# Minibinder mutants against a Micromonosporaceae DUF732 domain-containing protein

Target sequence: MRPRRLWEGAIIVLAAGLLTACGGPEDEEAPATAAVDAAAATEADQRAQEQAAIPPKPDEDTAAAYIAALKAINPEITKDREPERLVDRGRDQCATIKTFPNEPEKVVMYTNMRFTSPGHPDGFGKATAKQINAVIVEHLCPDLA

Starting binder sequence: MKKERRRKLFRQAFRYFLKLFRSGIKDDKFIKKALKRFKKLAGEDEDFREDLIEMLVGFSTAKSEELFRLFFGRYRDYFR

Predicted structure:
Amino acid sequence: MRPRRLWEGAIIVLAAGLLTACGGPEDEEAPATAAVDAAAATEADQRAQEQAAIPPKPDEDTAAAYIAALKAINPEITKDREPERLVDRGRDQCATIKTFPNEPEKVVMYTNMRFTSPGHPDGFGKATAKQINAVIVEHLCPDLA
Amino acid sequence: MKKERRRKLFRQAFRYFLKLFRSGIKDDKFIKKALKRFKKLAGEDEDFREDLIEMLVGFSTAKSEELFRLFFGRYRDYFR
Repeated sequence: MRPRRLWEGAIIVLAAGLLTACGGPEDEEAPATAAVDAAAATEADQRAQEQAAIPPKPDEDTAAAYIAALKAINPEITKDREPERLVDRGRDQCATIKTFPNEPEKVVMYTNMRFTSPGHPDGFGKATAKQINAVIVEHLCPDLA
Repeated sequence: MKKERRRKLFRQAFRYFLKLFRSGIKDDKFIKKALKRFKKLAGEDEDFREDLIEMLVGFSTAKSEELFRLFFGRYRDYFR
């Protein structure tokens, strides 16, 4: 059997799974109690971010400069967005940029998926995505420059 | 969308993508189809849309299972 039949079956199962999520009894397994796992989850999150090359959260001045630079590209990028979410999207994009150093079109695709607005539901396009990536690297992950 | 329904949908998607990650399947056609589905599912709930998209991108780009630790930490409210 080829992996592609399994892959195509996985796509069909995903769609069906989303459609049926509303109809059955709760059968999802939850993590163990949140109180006991809070410190372990924090440590695991920090280790996962380091392994994925997600930079640490910037200080307030850096975050403000980053958001101002995004706004200067196009105000729709930042409009009605929480500052912390904009920063987290950029930090996640740093990991993607590092993961695909020789695949700029793939990096642009992920930029257009992460940064959208109601008027730009598929992203702001290739040229703007490159500007967004440059702002991200300059402010959030300058080591990747 | 109600908070409880968002949690149920997010957890179901997370379980499914974790199984896909363990099987090694990362196809660009699948990513694009999932993206369209997530946009429709989230509707005007921008925060939920962003969380679903980041799960999709994270699973599509991850090299190891550290990604699910990231999602437990950052998105733990979905798993309560």

The structures and binding effects described here, however plausible, were computed and not measured.

## Helices 2 and 3 at the target's Met113 and Arg114

In a word, the prediction for L35M+K39A was neutral. In the binder's helix 2, Met35 lay against the target's Met113 as leucine had. Ala39 gave up the lysine's salt bridge to target Asp122 and its hydrogen bond to the backbone of target Pro121. The binder shifted and its Asp28 paired with target Lys106, which may have offset the loss. The starting design remained the current lead.

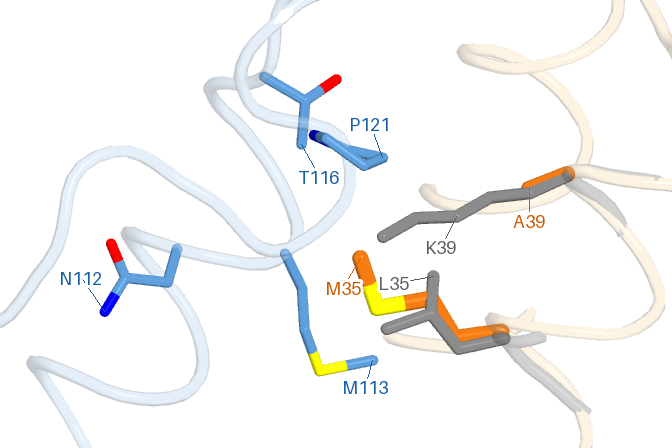
L35M+K39A near target Met113 and Pro121, with the old binder overlaid on the new pose, old side chains in gray, new ones in orange and target residues in blue. Dashes in these pictures mark polar contacts in a single prediction; the text goes by what most predictions agree on, which may be fewer bonds.

After E54Q+V57T, the binder showed a large loss in predicted affinity relative to the current lead. In helix 3, Glu54 had formed a salt bridge with target Arg114, despite lying near the like-charged target Asp92. Gln54 offered that arginine only a hydrogen bond. Thr57 kept the valine's contact with target Tyr110 and also hydrogen-bonded to Arg114, while binder Leu56 left target Met113. Neutral polar groups may have been poor substitutes for a charge and a hydrophobic side chain.

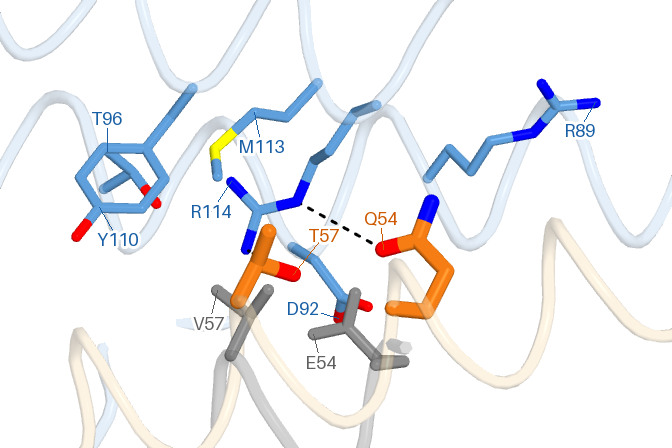
E54Q+V57T with target Asp92, Tyr110, Met113 and Arg114.

The computed binding outlook for F17Y+E54Y was strongly negative. Binder position 17, in helix 1, had no stable contact as either residue. Tyr54 rested on target Arg89 and Asp92 and hydrogen-bonded to the latter, but the salt bridge to Arg114 disappeared and the binder moved. Two unfavorable mutants had now removed the charge at position 54, suggesting that it mattered, though neither changed it alone.

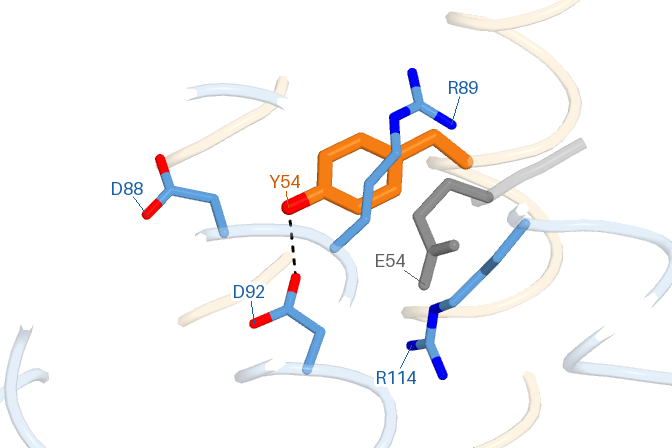
E54Y among target Arg89, Asp92 and Arg114, with the old binder overlaid on the new pose.

## The flanking helices, 1 and 4

The model suggested that Q12E+R15E did not affect recognition of the target. In the binder's helix 1, Gln12 had only grazed target Gly17, and Arg15 had no lasting partner. Neither glutamate found one, which probably explained why the change of charge was tolerated. The current lead stayed.

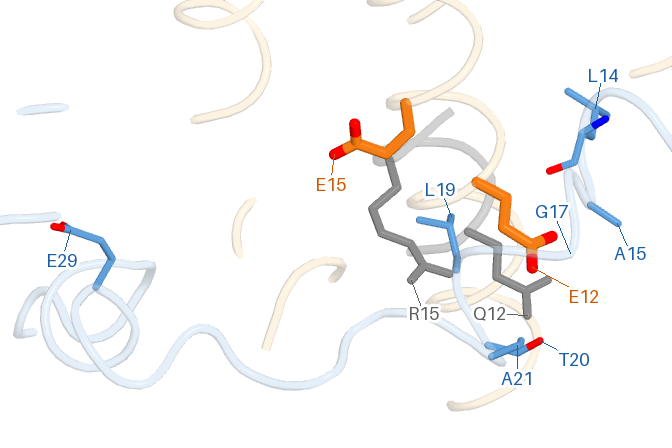
Q12E+R15E near target Leu14, Gly17 and Glu29.

There was reason to expect that R74H+Y75W made binding weaker. In the binder's helix 4, Arg74 had formed a salt bridge with target Asp92 while sitting close to target Arg91. His74 still touched and hydrogen-bonded to Asp92, but a mostly uncharged histidine would attract a carboxylate less strongly. Binder position 75 made no consistent contact before or after.

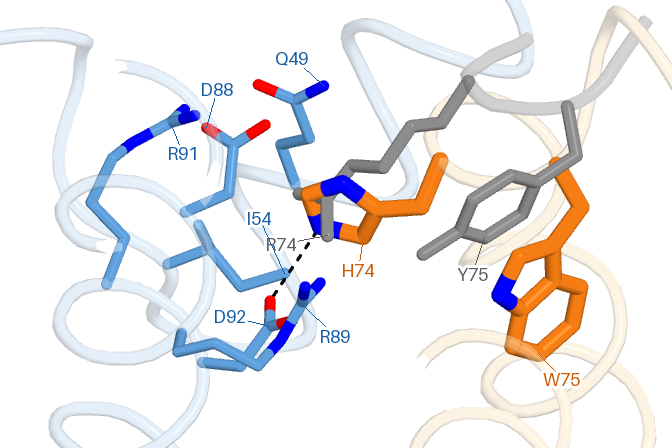
R74H+Y75W with target Asp88, Arg89, Arg91 and Asp92.

## The hydrophobic contacts

Summed up in a word, the forecast for Y16F+V57I was better. Binder Tyr16 had touched target Ala10 and Leu14 and hydrogen-bonded to the Ala10 backbone, whereas Phe16 kept just the packing on Ala10. Ile57 extended the valine's contact with target Tyr110 to Met113 and Arg114, so its extra carbon may have filled that surface more completely. The pose also shifted, bringing binder Arg76 into a salt bridge with target Asp45. The two mutations were not tested separately, and both were carried forward in the new lead.

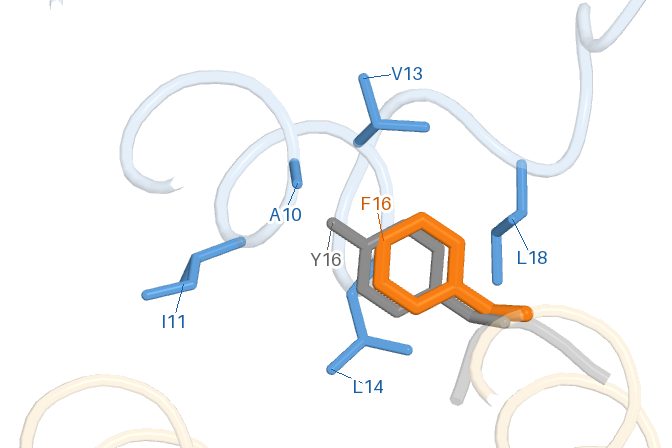
Y16F beside target Ala10, Val13 and Leu14.

With K33R+R76Q, predicted affinity was on a par with the current lead. Binder Lys33 had only brushed target Trp7 and Ile11, and Arg33 made no firm contact. Gln76 lost the arginine's packing on target Ala41 and its salt bridge to Asp45, so that recently formed pair appeared dispensable. Neither mutation was kept.

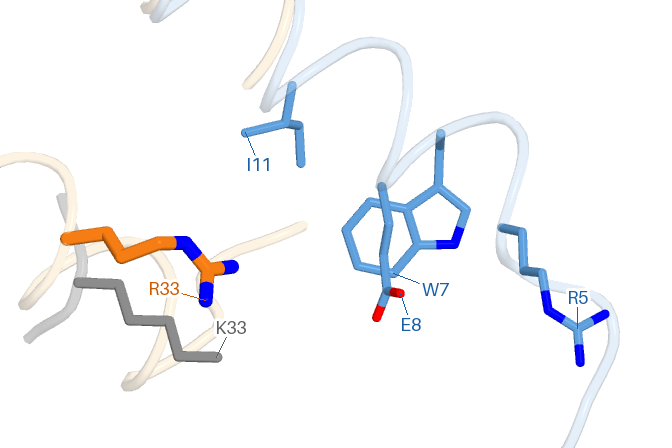
K33R near target Trp7, Glu8 and Ile11.

For L35F+R37E, the modelled binding outlook was positive. Binder Phe35 sat on target Met113 as leucine had, and aromatic rings often pack well against methionine's sulfur. Glu37 gave up the arginine's contact with target Ala15 and gained none. The pose shifted and the link between binder Arg76 and target Asp45 lapsed. A better fit at position 35 was plausible but unproven, and this mutant became the current lead.

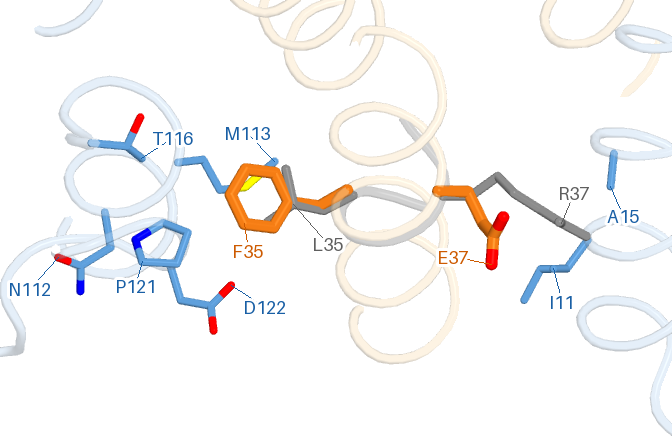
L35F+R37E with target Ala15, Met113 and Asp122.

According to the model, F35W+S60L greatly hindered recognition of the target. Binder Trp35 spread beyond target Met113 to Asn112 and Asp122. In helix 3, Ser60 had packed against and hydrogen-bonded to target Tyr110, which Leu60 scarcely reached. Binder Phe16, Lys33 and Phe38 also lost their contacts with target Ala10, Ile11 and Leu14, respectively. The indole may have been too bulky, or the serine hydroxyl may have been needed.

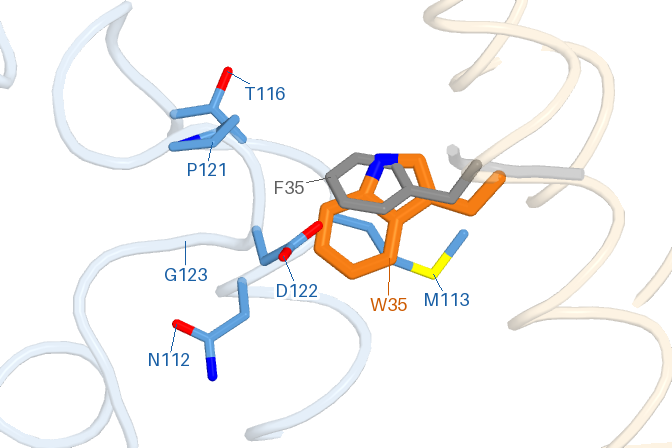
F35W against target Asn112, Met113 and Asp122.

## Helix 4 and the basic patch

L70R+F71N could be expected to make binding neither stronger nor weaker. Neither hydrophobic residue had held a stable contact in the current lead. Binder Arg70 reached target Ala48 and hydrogen-bonded to Gln51, while Asn71 only skimmed Ala48. These additions, perhaps too peripheral to count, were not adopted.

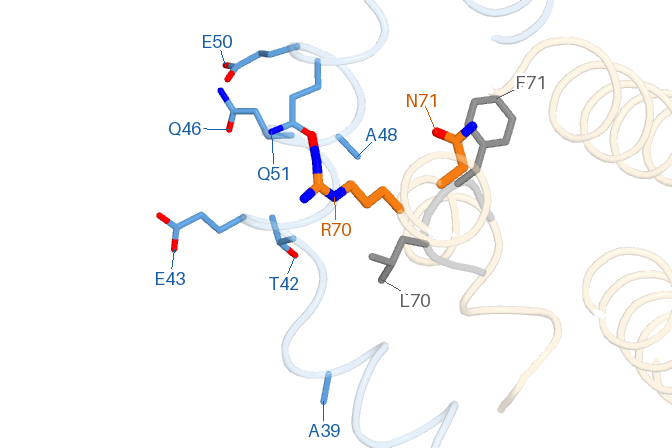
L70R+F71N near target Ala48, Glu50 and Gln51.

The one-word prediction for F38V+E54Y was worse. Binder Val38, in helix 2, lost the phenylalanine's contact with target Leu14. Glu54 had by now been bridging both Arg89 and Arg114 of the target, and Tyr54 merely leaned on target Asp92. The binder shifted, and its Leu9, Phe16 and Ile25 lost contacts along the target's N-terminal helix. The result again fitted a need for an acid at position 54.

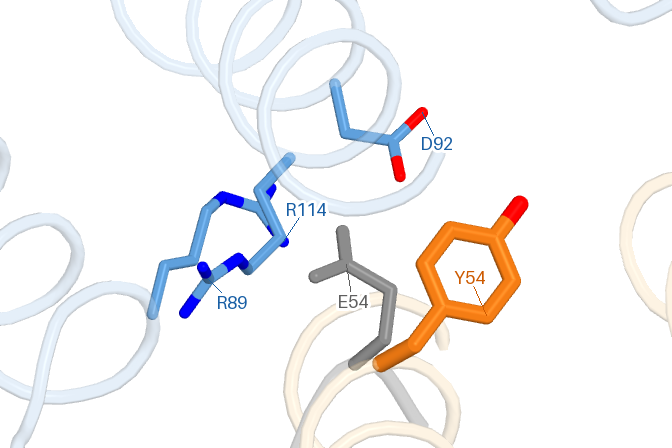
E54Y with target Arg89, Asp92 and Arg114.

After L41F+E50Q, computed affinity fell far below that of the current lead. Binder Phe41 kept the leucine's contact with target Leu18 and added Leu19. In helix 3, Gln50 still touched target Arg89 and gained a hydrogen bond to the Arg114 backbone, but it lost the glutamate's salt bridges to Arg81 and Arg85. Removing a negative charge from this arginine cluster seemed the likelier cause, although the phenylalanine could not be excluded.

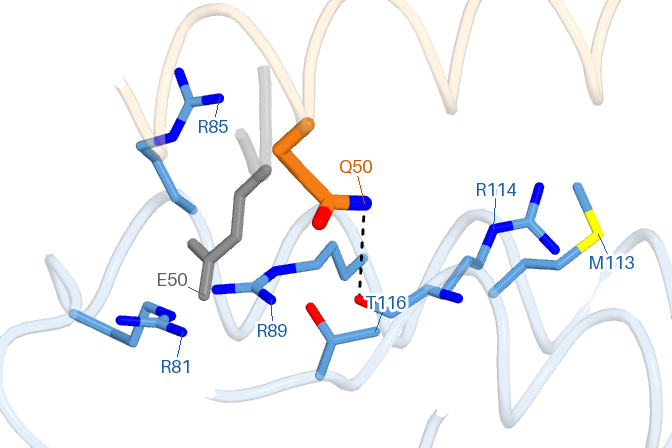
E50Q among target Arg81, Arg85, Arg89 and Arg114.

## The margins of the interface

The predicted binding outlook for R15V+Y75W was neutral, and the current lead stood. Binder Arg15 had been forming salt bridges with target Glu28 and Glu29, which valine could not replace, yet their loss had no evident cost. Binder Tyr75 had lightly touched target Arg89, and Trp75 made no regular contact. Tolerance of this tryptophan pointed toward R74H as the trouble in the earlier R74H+Y75W mutant, though the background differed.

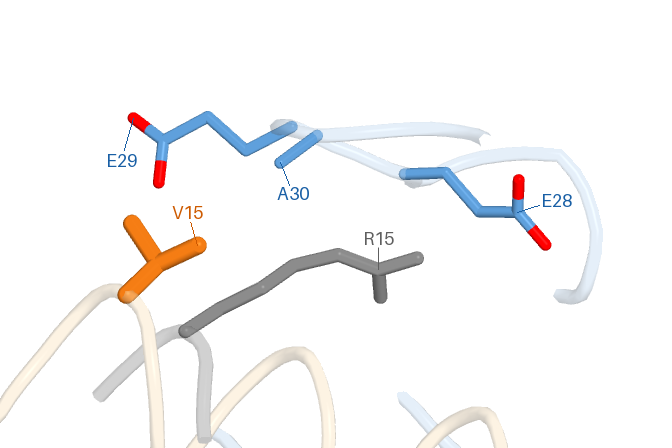
R15V near target Glu28, Glu29 and Ala30.

The model indicated that K2S+F38L enhanced recognition of the target. Binder position 2, in the N-terminal loop, had no lasting contact as lysine or serine. Leu38 lost the phenylalanine's packing on target Leu14, as valine had, so that contact was apparently not essential. Binder Asp28 gained packing on target Met109, but the contacts did not really explain the improvement. Both mutations entered the current lead.

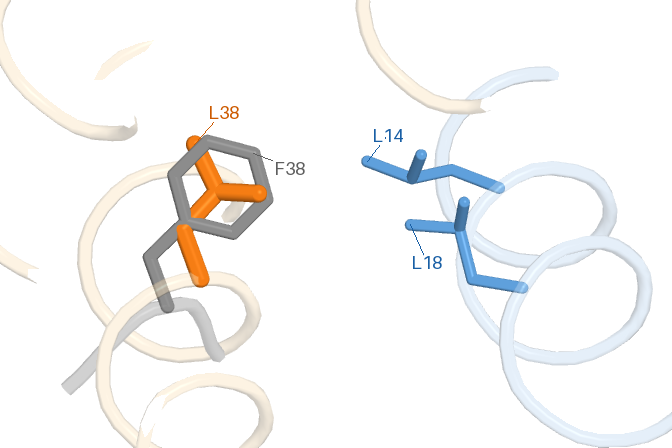
F38L beside target Leu14 and Leu18.

There were grounds to expect that R5K+L70R left binding strength unchanged. The binder's helix 1 swap preserved a positive charge at a position with no steady partner. Leu70 had been resting on target Ile54, and Arg70 lay against target Ala44 and Ala48 instead. Arginine had again proved acceptable there without offering an advantage, and neither mutation was retained.

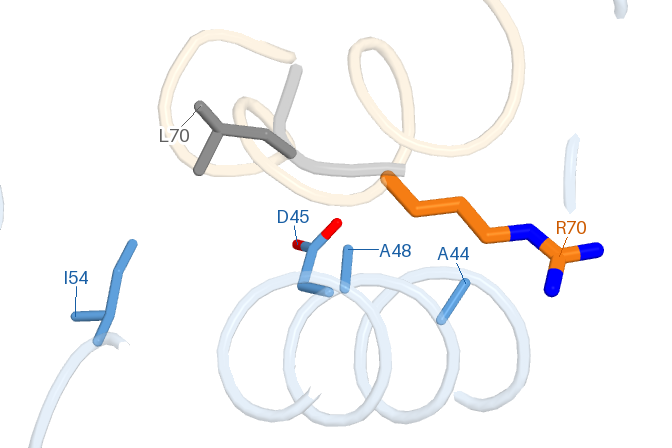
L70R with target Ala44, Ala48 and Ile54.

In one word, F21L+T61M was predicted to be neutral, leaving the current lead in place. Binder position 21 did not engage the target as either residue. In helix 3, Thr61 had packed against target Phe100 and Tyr110. The longer Met61 kept Phe100 and exchanged Tyr110 for Ala95 and Thr96, apparently an even trade.

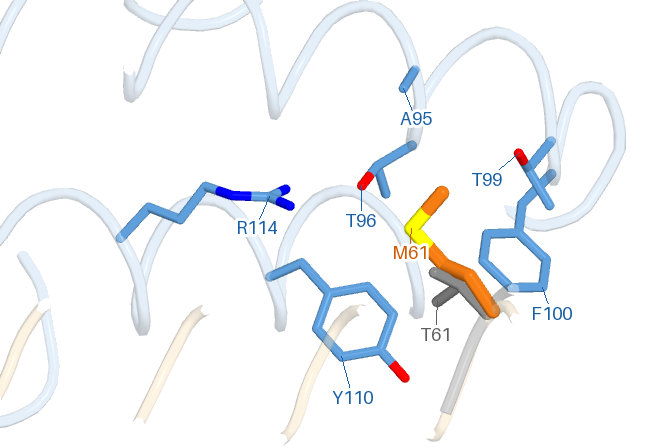
T61M among target Ala95, Thr96, Phe100 and Tyr110.

After L70F+F71L, modelled affinity remained level with the current lead, which was kept. Binder Phe70 covered target Ile54 as leucine had, and position 71 stayed without a partner. Although the pose moved, this stretch of helix 4 seemed indifferent to which hydrophobic residue went where.

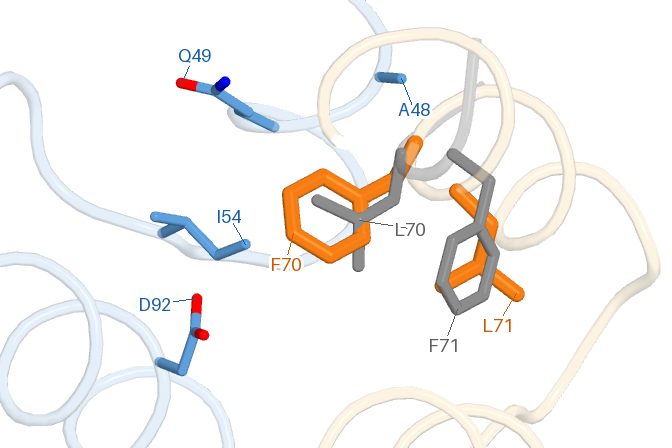
L70F+F71L near target Ala48, Gln49 and Ile54.

For K33R+E66F, the computed outlook for binding was neutral. Binder Arg33 packed on target Ile11 as lysine had, presumably through its aliphatic stem. In helix 4, Phe66 lost the glutamate's contact with target Gln51, and elsewhere binder Asp47 lost its salt bridge to target Arg81. Neither contact seemed critical, and the current lead was unchanged.

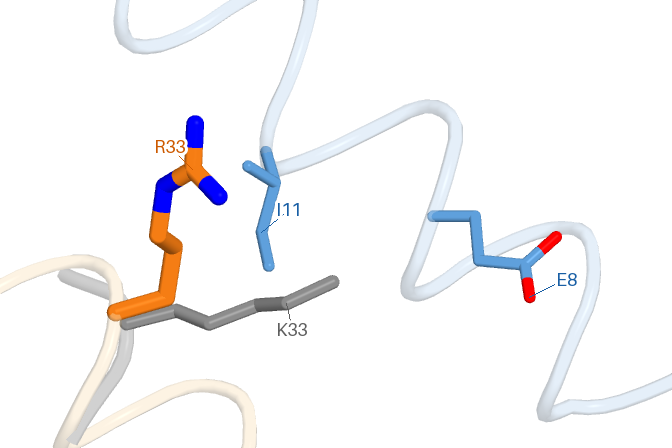
K33R next to target Glu8 and Ile11.

The model suggested that R49H+F79Y severely hindered recognition of the target. Neither binder position, 49 in helix 3 or 79 in helix 4, held a stable target contact before or after. The pose shifted, separating binder Asp28 from target Met109 and binder Lys39 from target Pro121 and Asp122. K39A had been tolerated earlier, however, so the contacts did not account for so large a drop. An effect on the binder's own fold was possible.

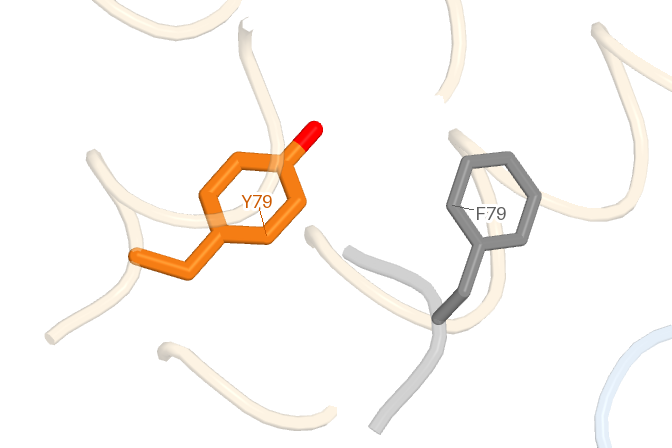
F79Y with the old binder overlaid on the new pose and no target residue near enough to be drawn.

## The assembled interface

The best design carried K2S+Y16F+L35F+R37E+F38L+V57I. It was predicted to bind far better than the starting design, and its interface was modelled with confidence.

Final binder sequence: MSKERRRKLFRQAFRFFLKLFRSGIKDDKFIKKAFKELKKLAGEDEDFREDLIEMLIGFSTAKSEELFRLFFGRYRDYFR

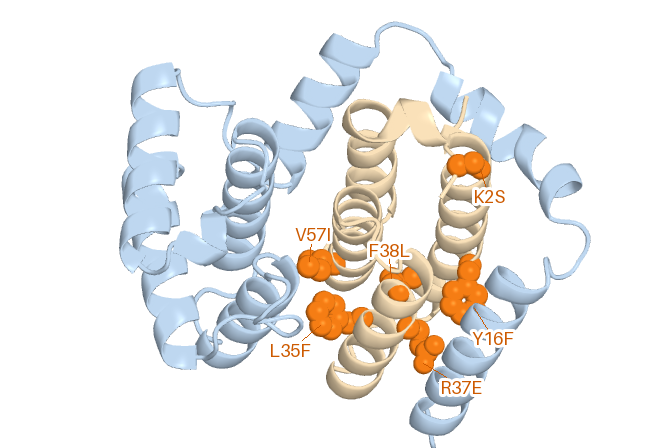
The whole final complex, with the target in pale blue, the binder in pale orange and side chains that differ from the start as orange spheres.

The predictions favored an acidic face on the binder's helix 3. Binder Glu46, Asp47, Glu50 and Asp51 met the target's Arg81 and Arg85, while Glu50 and Glu54 reached target Arg89, and Glu54 also paired with Arg114. Every mutant that removed the charge at position 50 or 54 fared worse, always alongside a second mutation. Binder position 74 appeared to prefer a positive side chain opposite target Asp92.

They also favored hydrophobic cover for the target's Tyr110 and Met113, supplied by binder Ile31, Phe35, Ile53, Leu56 and Ile57. Isoleucine at 57 and phenylalanine at 35 each belonged to an improving pair. Binder Phe16, Leu20, Ile25 and Phe30 formed another nonpolar patch against target Trp7, Ala10, Ile11 and Leu14.

Binder positions 12, 15, 33, 66, 70, 71 and 76 tolerated the substitutions tried, with no predicted gain. The models argued against neutralizing Glu50, Glu54 or Arg74, and against mutants containing Thr57 or the Trp35 and Leu60 pair. The result for R49H+F79Y also warned against assuming that binder residues without target contacts were free to change.